# Side-chain swaps in a minibinder against a bacterial metal-sulfur cluster assembly factor

The starting design was a 91-residue minibinder that laid two helices against a bacterial metal-sulfur cluster assembly factor.

Target sequence: MANPTSEVIYDALTAVMDPELNLNIVDLGLIYDVKVDEKNEAHVIMTLTSMGCPMGQSIAKDVEQATLGIEGVKDVLVEVTFEPPWNMNMMSDFAKDALGIN

Starting binder sequence: SRSPRAVLRMYRRYVEILVDAVEDLLEKRRRHAGSPKEVVQRALANQTANLIYTLNELIEAVREQAARSPEYAGDYEEFERILRELLELLR

Folding the sequences together gives this model.
Amino acid sequence: MANPTSEVIYDALTAVMDPELNLNIVDLGLIYDVKVDEKNEAHVIMTLTSMGCPMGQSIAKDVEQATLGIEGVKDVLVEVTFEPPWNMNMMSDFAKDALGIN
Amino acid sequence: SRSPRAVLRMYRRYVEILVDAVEDLLEKRRRHAGSPKEVVQRALANQTANLIYTLNELIEAVREQAARSPEYAGDYEEFERILRELLELLR
Repeated sequence: MANPTSEVIYDALTAVMDPELNLNIVDLGLIYDVKVDEKNEAHVIMTLTSMGCPMGQSIAKDVEQATLGIEGVKDVLVEVTFEPPWNMNMMSDFAKDALGIN
Repeated sequence: SRSPRAVLRMYRRYVEILVDAVEDLLEKRRRHAGSPKEVVQRALANQTANLIYTLNELIEAVREQAARSPEYAGDYEEFERILRELLELLR
């Protein structure tokens, strides 16, 4: 029996890439929160760098599949929000360096 | 995207992504029909709104491409038909 934690899910999400920026979405600051309930059902709250980009739908699907792939996760709800709006300060120092922002 | 053919391939990929996303959303709406969980209904409503916004943005973009690219206008017009059909499915 496996009881996945939010930390395990965050780690798995580092494998999900933004194909335009070639950085993982955790380093990009796209994951706002991860919750796992007592039934091992995960709720991932995320954003995208811009609204209206079709690639964002692909990223959200990748998040869902990556989370469902974790042993013990029974279901996943992926919620995409633009509140608060994403901004570049949400990126890790690594991602900022990679994009030449620091 | 520099060449007209590369741009066409990019838009075809976008259409494919949105076909898959709408199909996935419709399946989730069926699976969760009648669910009392407010968080589930909010997430589905937000996803629906996000898809409608994205579809409308892409429809405008493919219409612009059809005007700019006479060689591929028919392809972009077919993309628009598909995207409008997806919008109808979300109503």

All structures and binding effects described here were computed, and would need to be confirmed by experiment.

On the binder's first helix, Tyr14, Ile17, Leu18 and Ala21 covered the target's helical Pro54, Met55, Gln57 and Ser58. Binder Asp24 and Lys28 formed salt bridges with target Lys61 and Glu64, respectively. The second helix ran from the target's strand residues Leu77 and Glu79, past Gln57, to Pro54 and the loop residues Met51 and Gly52. Each candidate was made from the best design so far and compared with it, and every swap was in the binder.

## Y14F, L18V, A43V and L51F

Introducing Y14F, L18V, A43V and L51F greatly decreased the predicted affinity. All four positions kept their target partners: Pro54 and Met55 for Phe14, Pro54 for Val18, Leu77 and Glu79 for Val43, and Gln57 for Phe51. The contacts therefore did not explain the loss, and no single swap could be blamed. The starting design was retained.

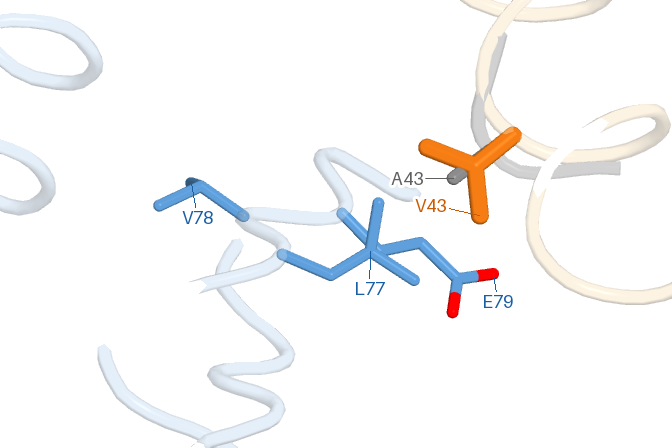
A43V beside target Leu77, Val78 and Glu79, with the old side chain in gray, the new one in orange and target residues in blue. Only one of the repeated predictions is pictured each time, with dashes for its possible hydrogen bonds; some don't hold up in repeat predictions, and the text doesn't count them.

## E64R

Applied to the starting design, E64R was predicted to benefit binding. Neither glutamate nor arginine at this second-helix position touched the target steadily. The charge reversal may have acted through long-range electrostatics or the binder's own fold. The swap was carried forward.

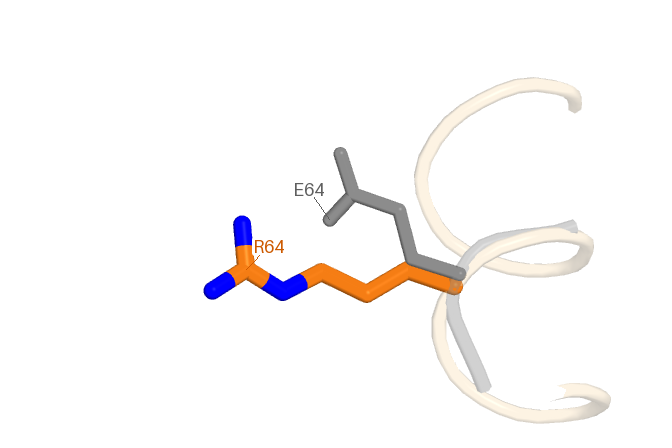
E64R, with no target residue near enough to be drawn.

## Q47M

As for Q47M, it hurt binding in the model. Binder Gln47, on the second helix, had hydrogen-bonded to target Gln57, whereas methionine only grazed target Leu77 and Val78. Binder Val39 also lost its packing against target Leu77. Giving up a polar bond for so little packing may have been costly in this setting, and the swap was dropped.

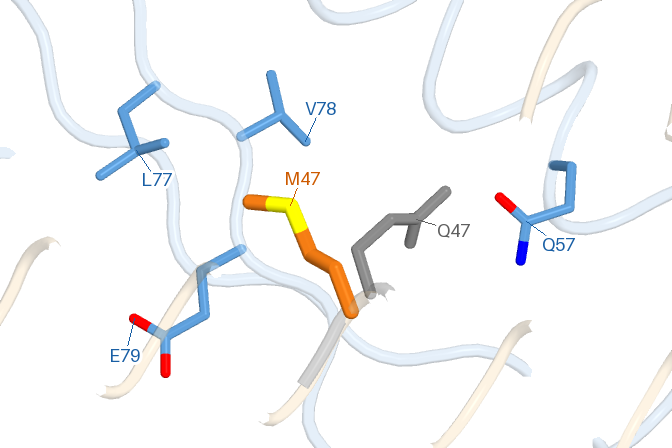
Q47M with target Gln57, Leu77, Val78 and Glu79.

## V39E

With V39E, the binder was predicted to hold the target more firmly. Valine, early in the second helix, had rested on target Leu77. Glutamate kept that contact and also reached target His43, suggesting that a longer side chain with a polar tip suited these strands. This candidate became the best design so far.

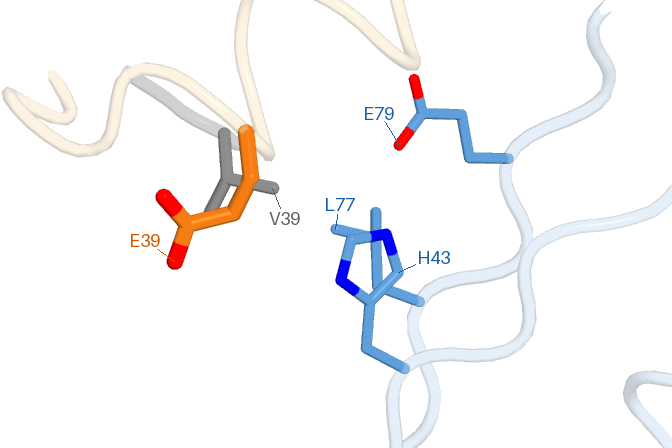
V39E with target His43, Leu77 and Glu79.

## N50W

Introducing N50W left the predicted affinity about unchanged. Asparagine, midway along the second helix, had only brushed the target. Tryptophan packed among target Leu48, Met51, Gly56, Gln57, Ala60, Val80 and Phe82 and hydrogen-bonded to the Met51 backbone. However, binder Glu39 lost its packing on target His43, and binder Arg42 and Ala43 lost theirs on target Glu79, perhaps offsetting the gain. This candidate was not kept.

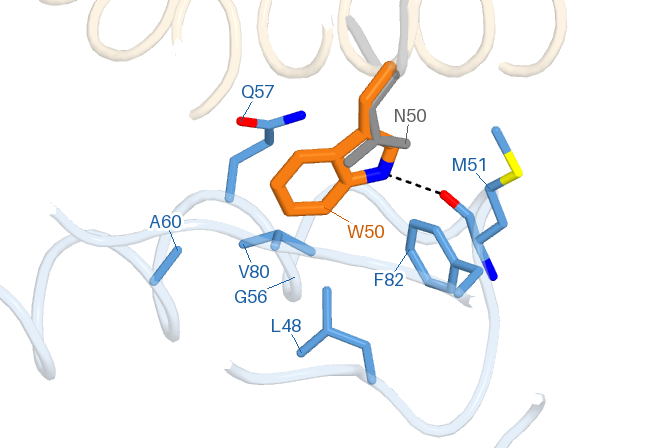
N50W among target Leu48, Met51, Gln57, Val80 and Phe82.

## T54Y

T54Y was predicted to be highly detrimental to binding. Binder Thr54, on the second helix, had sat against target Gly52 and Pro54, and with tyrosine the complex could not be modelled reliably. The large ring probably lacked room so close to the target's backbone. Threonine was retained.

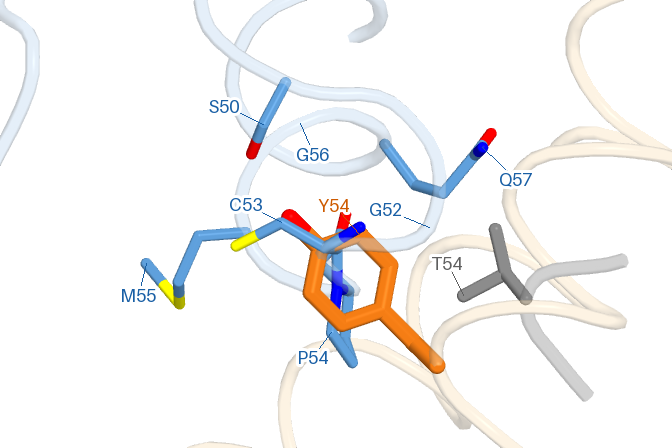
T54Y overlaid on the earlier design's pose, near target Gly52, Cys53 and Pro54.

## R13F, A43W, N50W and V62A

Taken together, R13F, A43W, N50W and V62A helped binding in the model. On the first helix, Phe13 packed against target Met55, where arginine had made no lasting contact. Trp43 kept alanine's contacts with target Leu77 and Glu79 and added a hydrogen bond to the Val78 backbone. Trp50 again occupied the pocket by target Val80 and Phe82 and bonded to the Met51 backbone. Position 62 stayed off the interface.

Binder Glu39 traded its packing for a hydrogen bond to target His43, binder Gln47 gained one to the target Val80 backbone, and binder Lys37 lost its salt bridge to target Glu41. Added nonpolar burial and backbone bonding plausibly contributed, but no single swap could be credited, and N50W alone had been neutral. All four were carried forward.

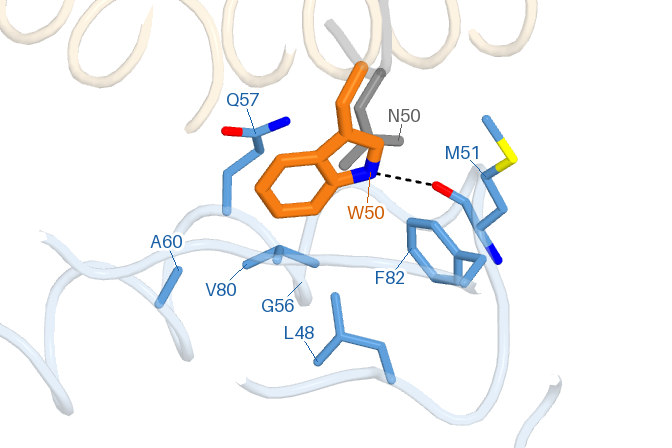
N50W with target Leu48, Met51, Gly56, Gln57, Ala60, Val80 and Phe82.

## E39P

With E39P, the binder was expected to hold the target less firmly. Glutamate's hydrogen bond to target His43 disappeared, and proline made no stable contact in its place. Like the earlier valine, proline presumably lacked the reach to engage the histidine. Binder Glu39 was retained.

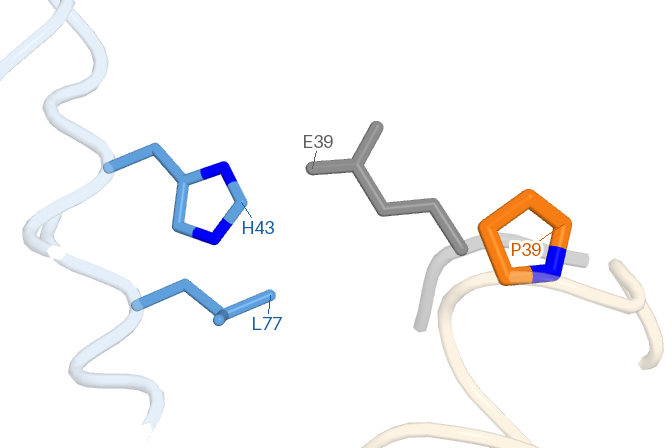
E39P with target His43 and Leu77.

## K28R

Introducing K28R decreased the predicted affinity. Arginine preserved this first-helix position's salt bridge with target Glu64 and avoided lysine's close approach to the like-charged target Lys61. These contacts gave no reason for the decline. The swap was discarded.

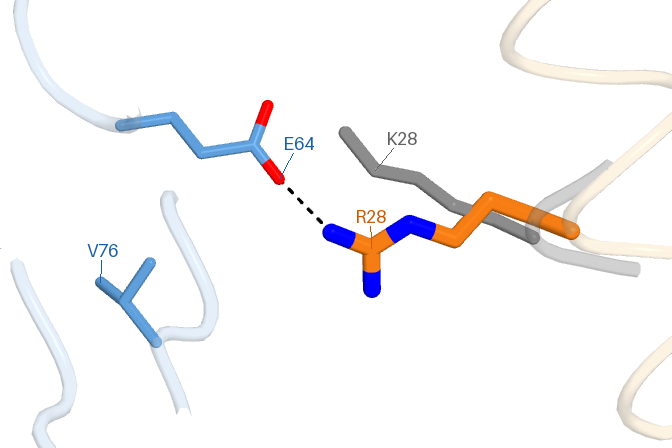
K28R with target Glu64 and Val76.

## R2M

R2M was predicted to be roughly neutral for binding. This position lay in the binder's N-terminal loop, where neither residue engaged the target, consistent with the lack of effect. The best design so far kept arginine.

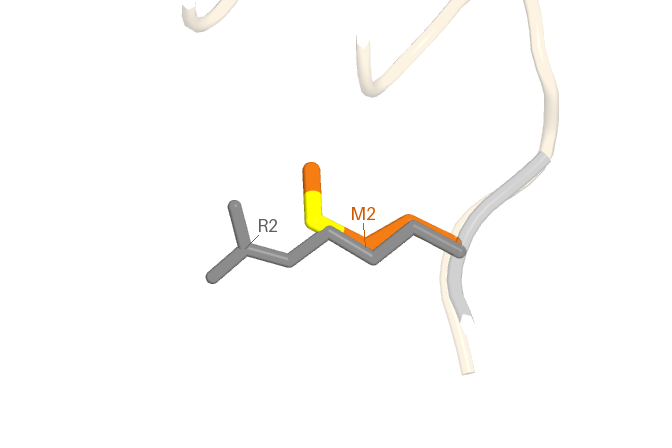
R2M, with no target residue within drawing range.

## W43I

As for W43I, it hardly changed the modelled binding. Isoleucine still packed on target Leu77 and Glu79 but could not hydrogen-bond to the Val78 backbone. Binder Glu39 lost its bond to target His43 and came near the like-charged target Glu79, while binder Arg42 gained a salt bridge with that glutamate. These changes may have balanced out, and tryptophan's backbone bond appeared dispensable. Binder Trp43 stayed.

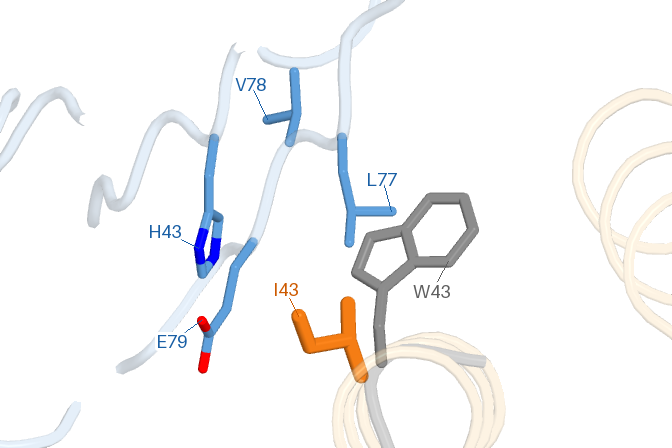
W43I with target His43, Leu77, Val78 and Glu79.

## W43Y

With W43Y, the binder held the target less firmly in the model. Tyrosine lay across target Leu77, Val78 and Glu79 without tryptophan's backbone hydrogen bond. Because isoleucine had lost the same bond at no evident cost, that loss alone could not account for the result. Tyrosine's shape or hydroxyl may have suited the strand poorly, and it was not adopted.

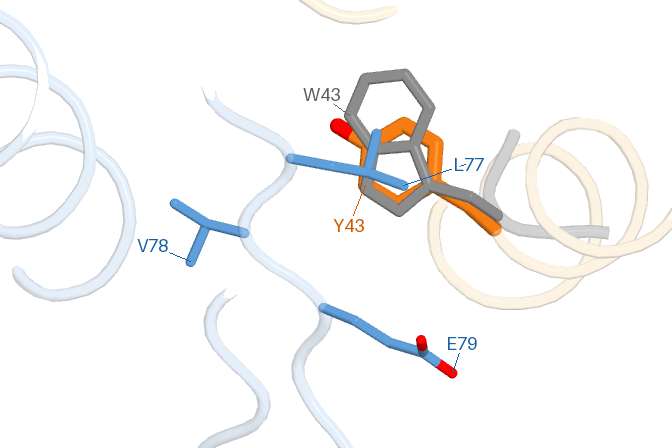
W43Y with target Leu77, Val78 and Glu79.

## K28Y, N46Y, L51S and E57Q

Introducing K28Y, N46Y, L51S and E57Q sharply decreased the predicted affinity, and no dependable pose emerged. Tyrosine could not replace binder Lys28's salt bridge to target Glu64, and serine removed most of the side chain with which binder Leu51 had covered target Gln57. Binder Asn46 had lacked a steady contact, and binder Glu57 had only skimmed target Gly52. The first two losses were plausible causes, though neither was isolated. None of these swaps was kept.

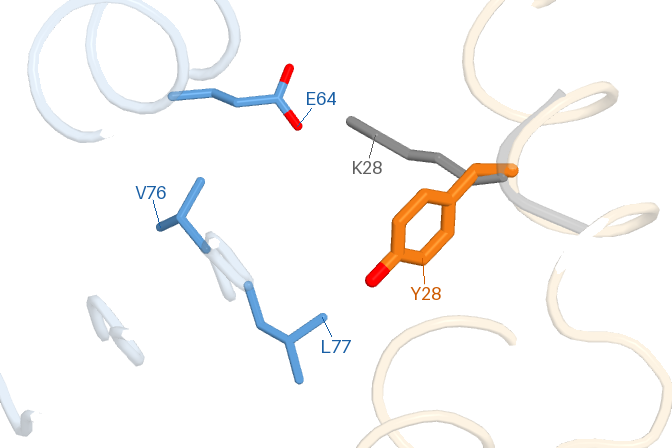
K28Y overlaid on the earlier design's pose, near target Glu64, Val76 and Leu77.

## F13I, L18R, W43R and W50I

The combination of F13I, L18R, W43R and W50I was predicted to be severely detrimental, leaving the binder's placement uncertain. Arginines replaced binder Leu18, which had packed on target Pro54 and Gln57, and binder Trp43, which had covered target Leu77. Isoleucines replaced the binder's rings against target Met55 and in the pocket by target Phe82. Charge on nonpolar surfaces and reduced packing could both have contributed. The candidate was set aside.

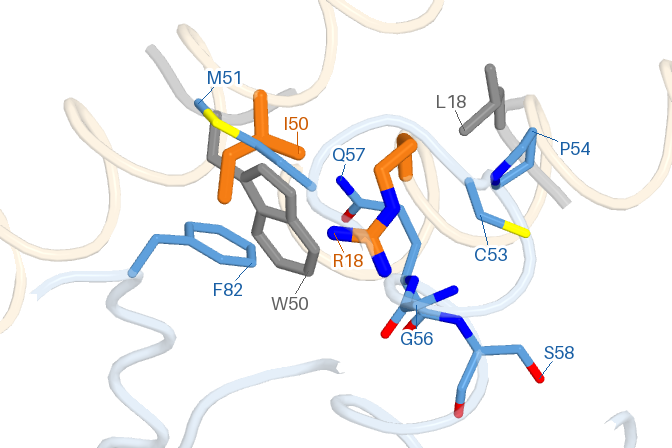
W50I and L18R overlaid on the earlier design's pose, near target Met51, Pro54, Gln57 and Phe82.

## F13L

Turning to F13L, it made little difference to predicted binding. Leucine made only glancing contact with target Met55, against which phenylalanine had packed. The ring therefore seemed inessential, perhaps because binder Tyr14 and Ile17 also covered that methionine. Binder Phe13 was retained.

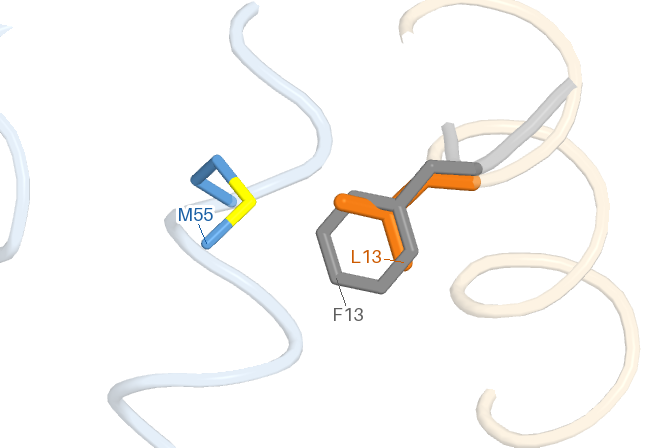
F13L beside target Met55.

## A21M, Y53Q, E57F and L58K

With A21M, Y53Q, E57F and L58K, the binder was predicted to hold the target far less firmly, and no trustworthy complex was obtained. Binder Ala21 had packed on target Gln57, Tyr53 on target Met51 and Gly52, and Leu58 on target Pro54, while binder Glu57 had brushed target Gly52. Crowding at position 21, loss of the tyrosine ring or a charge beside the proline might each have been responsible. All four swaps were dropped.

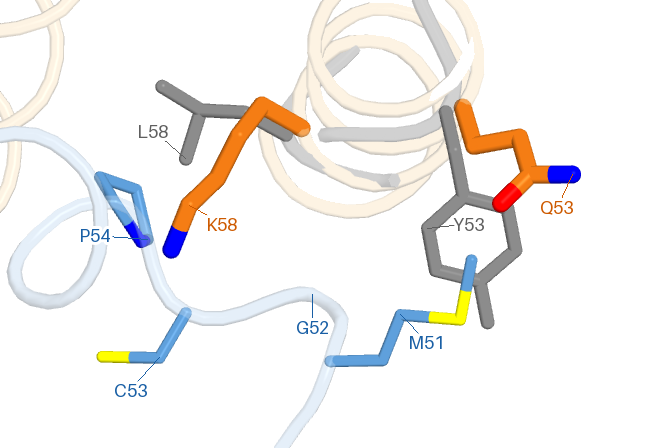
Y53Q and L58K overlaid on the earlier design's pose, near target Met51, Gly52, Cys53 and Pro54.

## Q47M

Introducing Q47M into the current background left the predicted affinity about the same. Binder Gln47 now bonded to the target Val80 backbone rather than to target Gln57, and methionine only lightly touched target Val78 and Val80. The swap's cost thus depended on context, possibly because the nearby tryptophans now supported this stretch of the helix. Glutamine was kept.

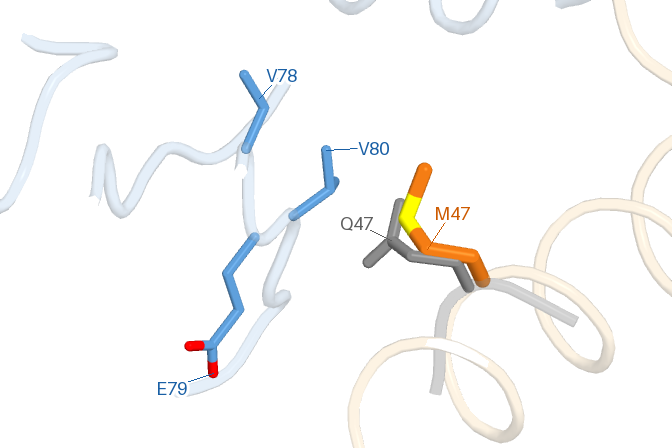
Q47M with target Val78, Glu79 and Val80.

## Y14F, W50L, Y53N and T54M

Applied together, Y14F, W50L, Y53N and T54M were predicted to be strongly detrimental. Binder Phe14 kept target Pro54 but lost Met55. Binder Leu50 reached only target Val80, giving up the rest of the pocket and the backbone bond. Binder Asn53 no longer held target Met51 and Gly52, and binder Met54 met target Gln57 instead of Pro54.

Binder Leu18 and Leu58 also lost packing, while binder Ile17 and Lys28 gained some. The cover over the target's loop and proline appeared to have loosened, though the swaps' separate effects were unknown. The candidate was not kept.

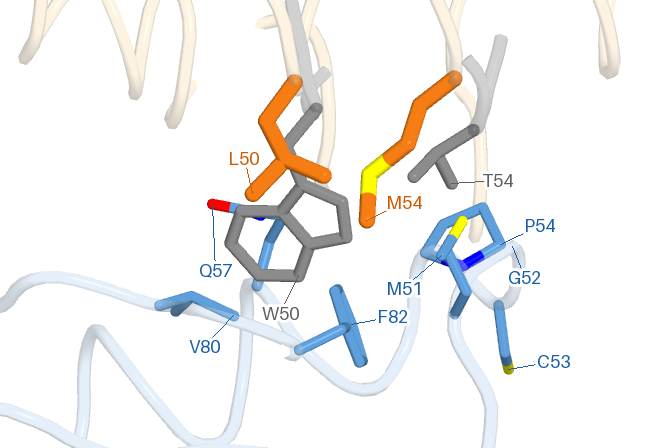
W50L and T54M with target Met51, Pro54, Gln57, Val80 and Phe82.

## The final design and the target's preferences

The best design overall carried R13F, V39E, A43W, N50W, V62A and E64R. It had a confidently modelled interface and was predicted to bind far better than the start.

Final binder sequence: SRSPRAVLRMYRFYVEILVDAVEDLLEKRRRHAGSPKEEVQRWLANQTAWLIYTLNELIEAARRQAARSPEYAGDYEEFERILRELLELLR

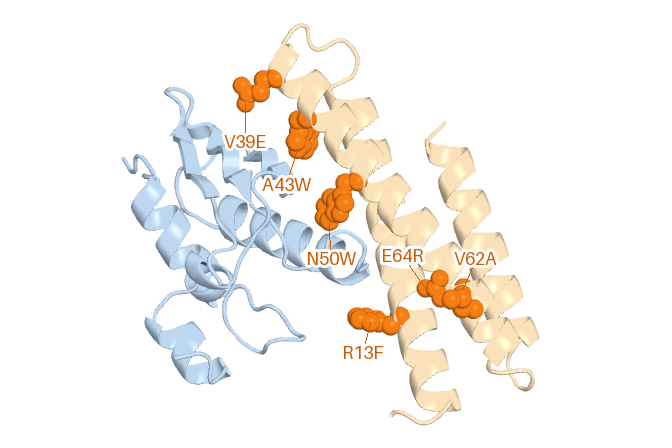
The final complex, with the target in pale blue, the binder in pale orange and side chains that differ from the start as orange spheres.

The predictions favored a largely nonpolar cover over target Met51 to Gln57, supplied by binder Tyr14, Ile17, Leu18, Ala21, Leu51, Tyr53, Thr54 and Leu58, although most of these were changed only in groups or not at all. Binder Trp50 filled the pocket by target Val80 and Phe82, but featured in a gain only alongside other swaps. Binder position 43 accepted tryptophan or isoleucine against target Leu77, and position 13 accepted phenylalanine or leucine beside target Met55.

Among polar positions, the predictions favored binder Glu39 reaching target His43, binder Lys28 facing target Glu64, and arginine at the binder's noncontacting position 64. They argued against tyrosine at binder positions 43 or 54, proline at 39 and arginine at 28, and against combinations that stripped aromatic packing or placed charge beside target Pro54.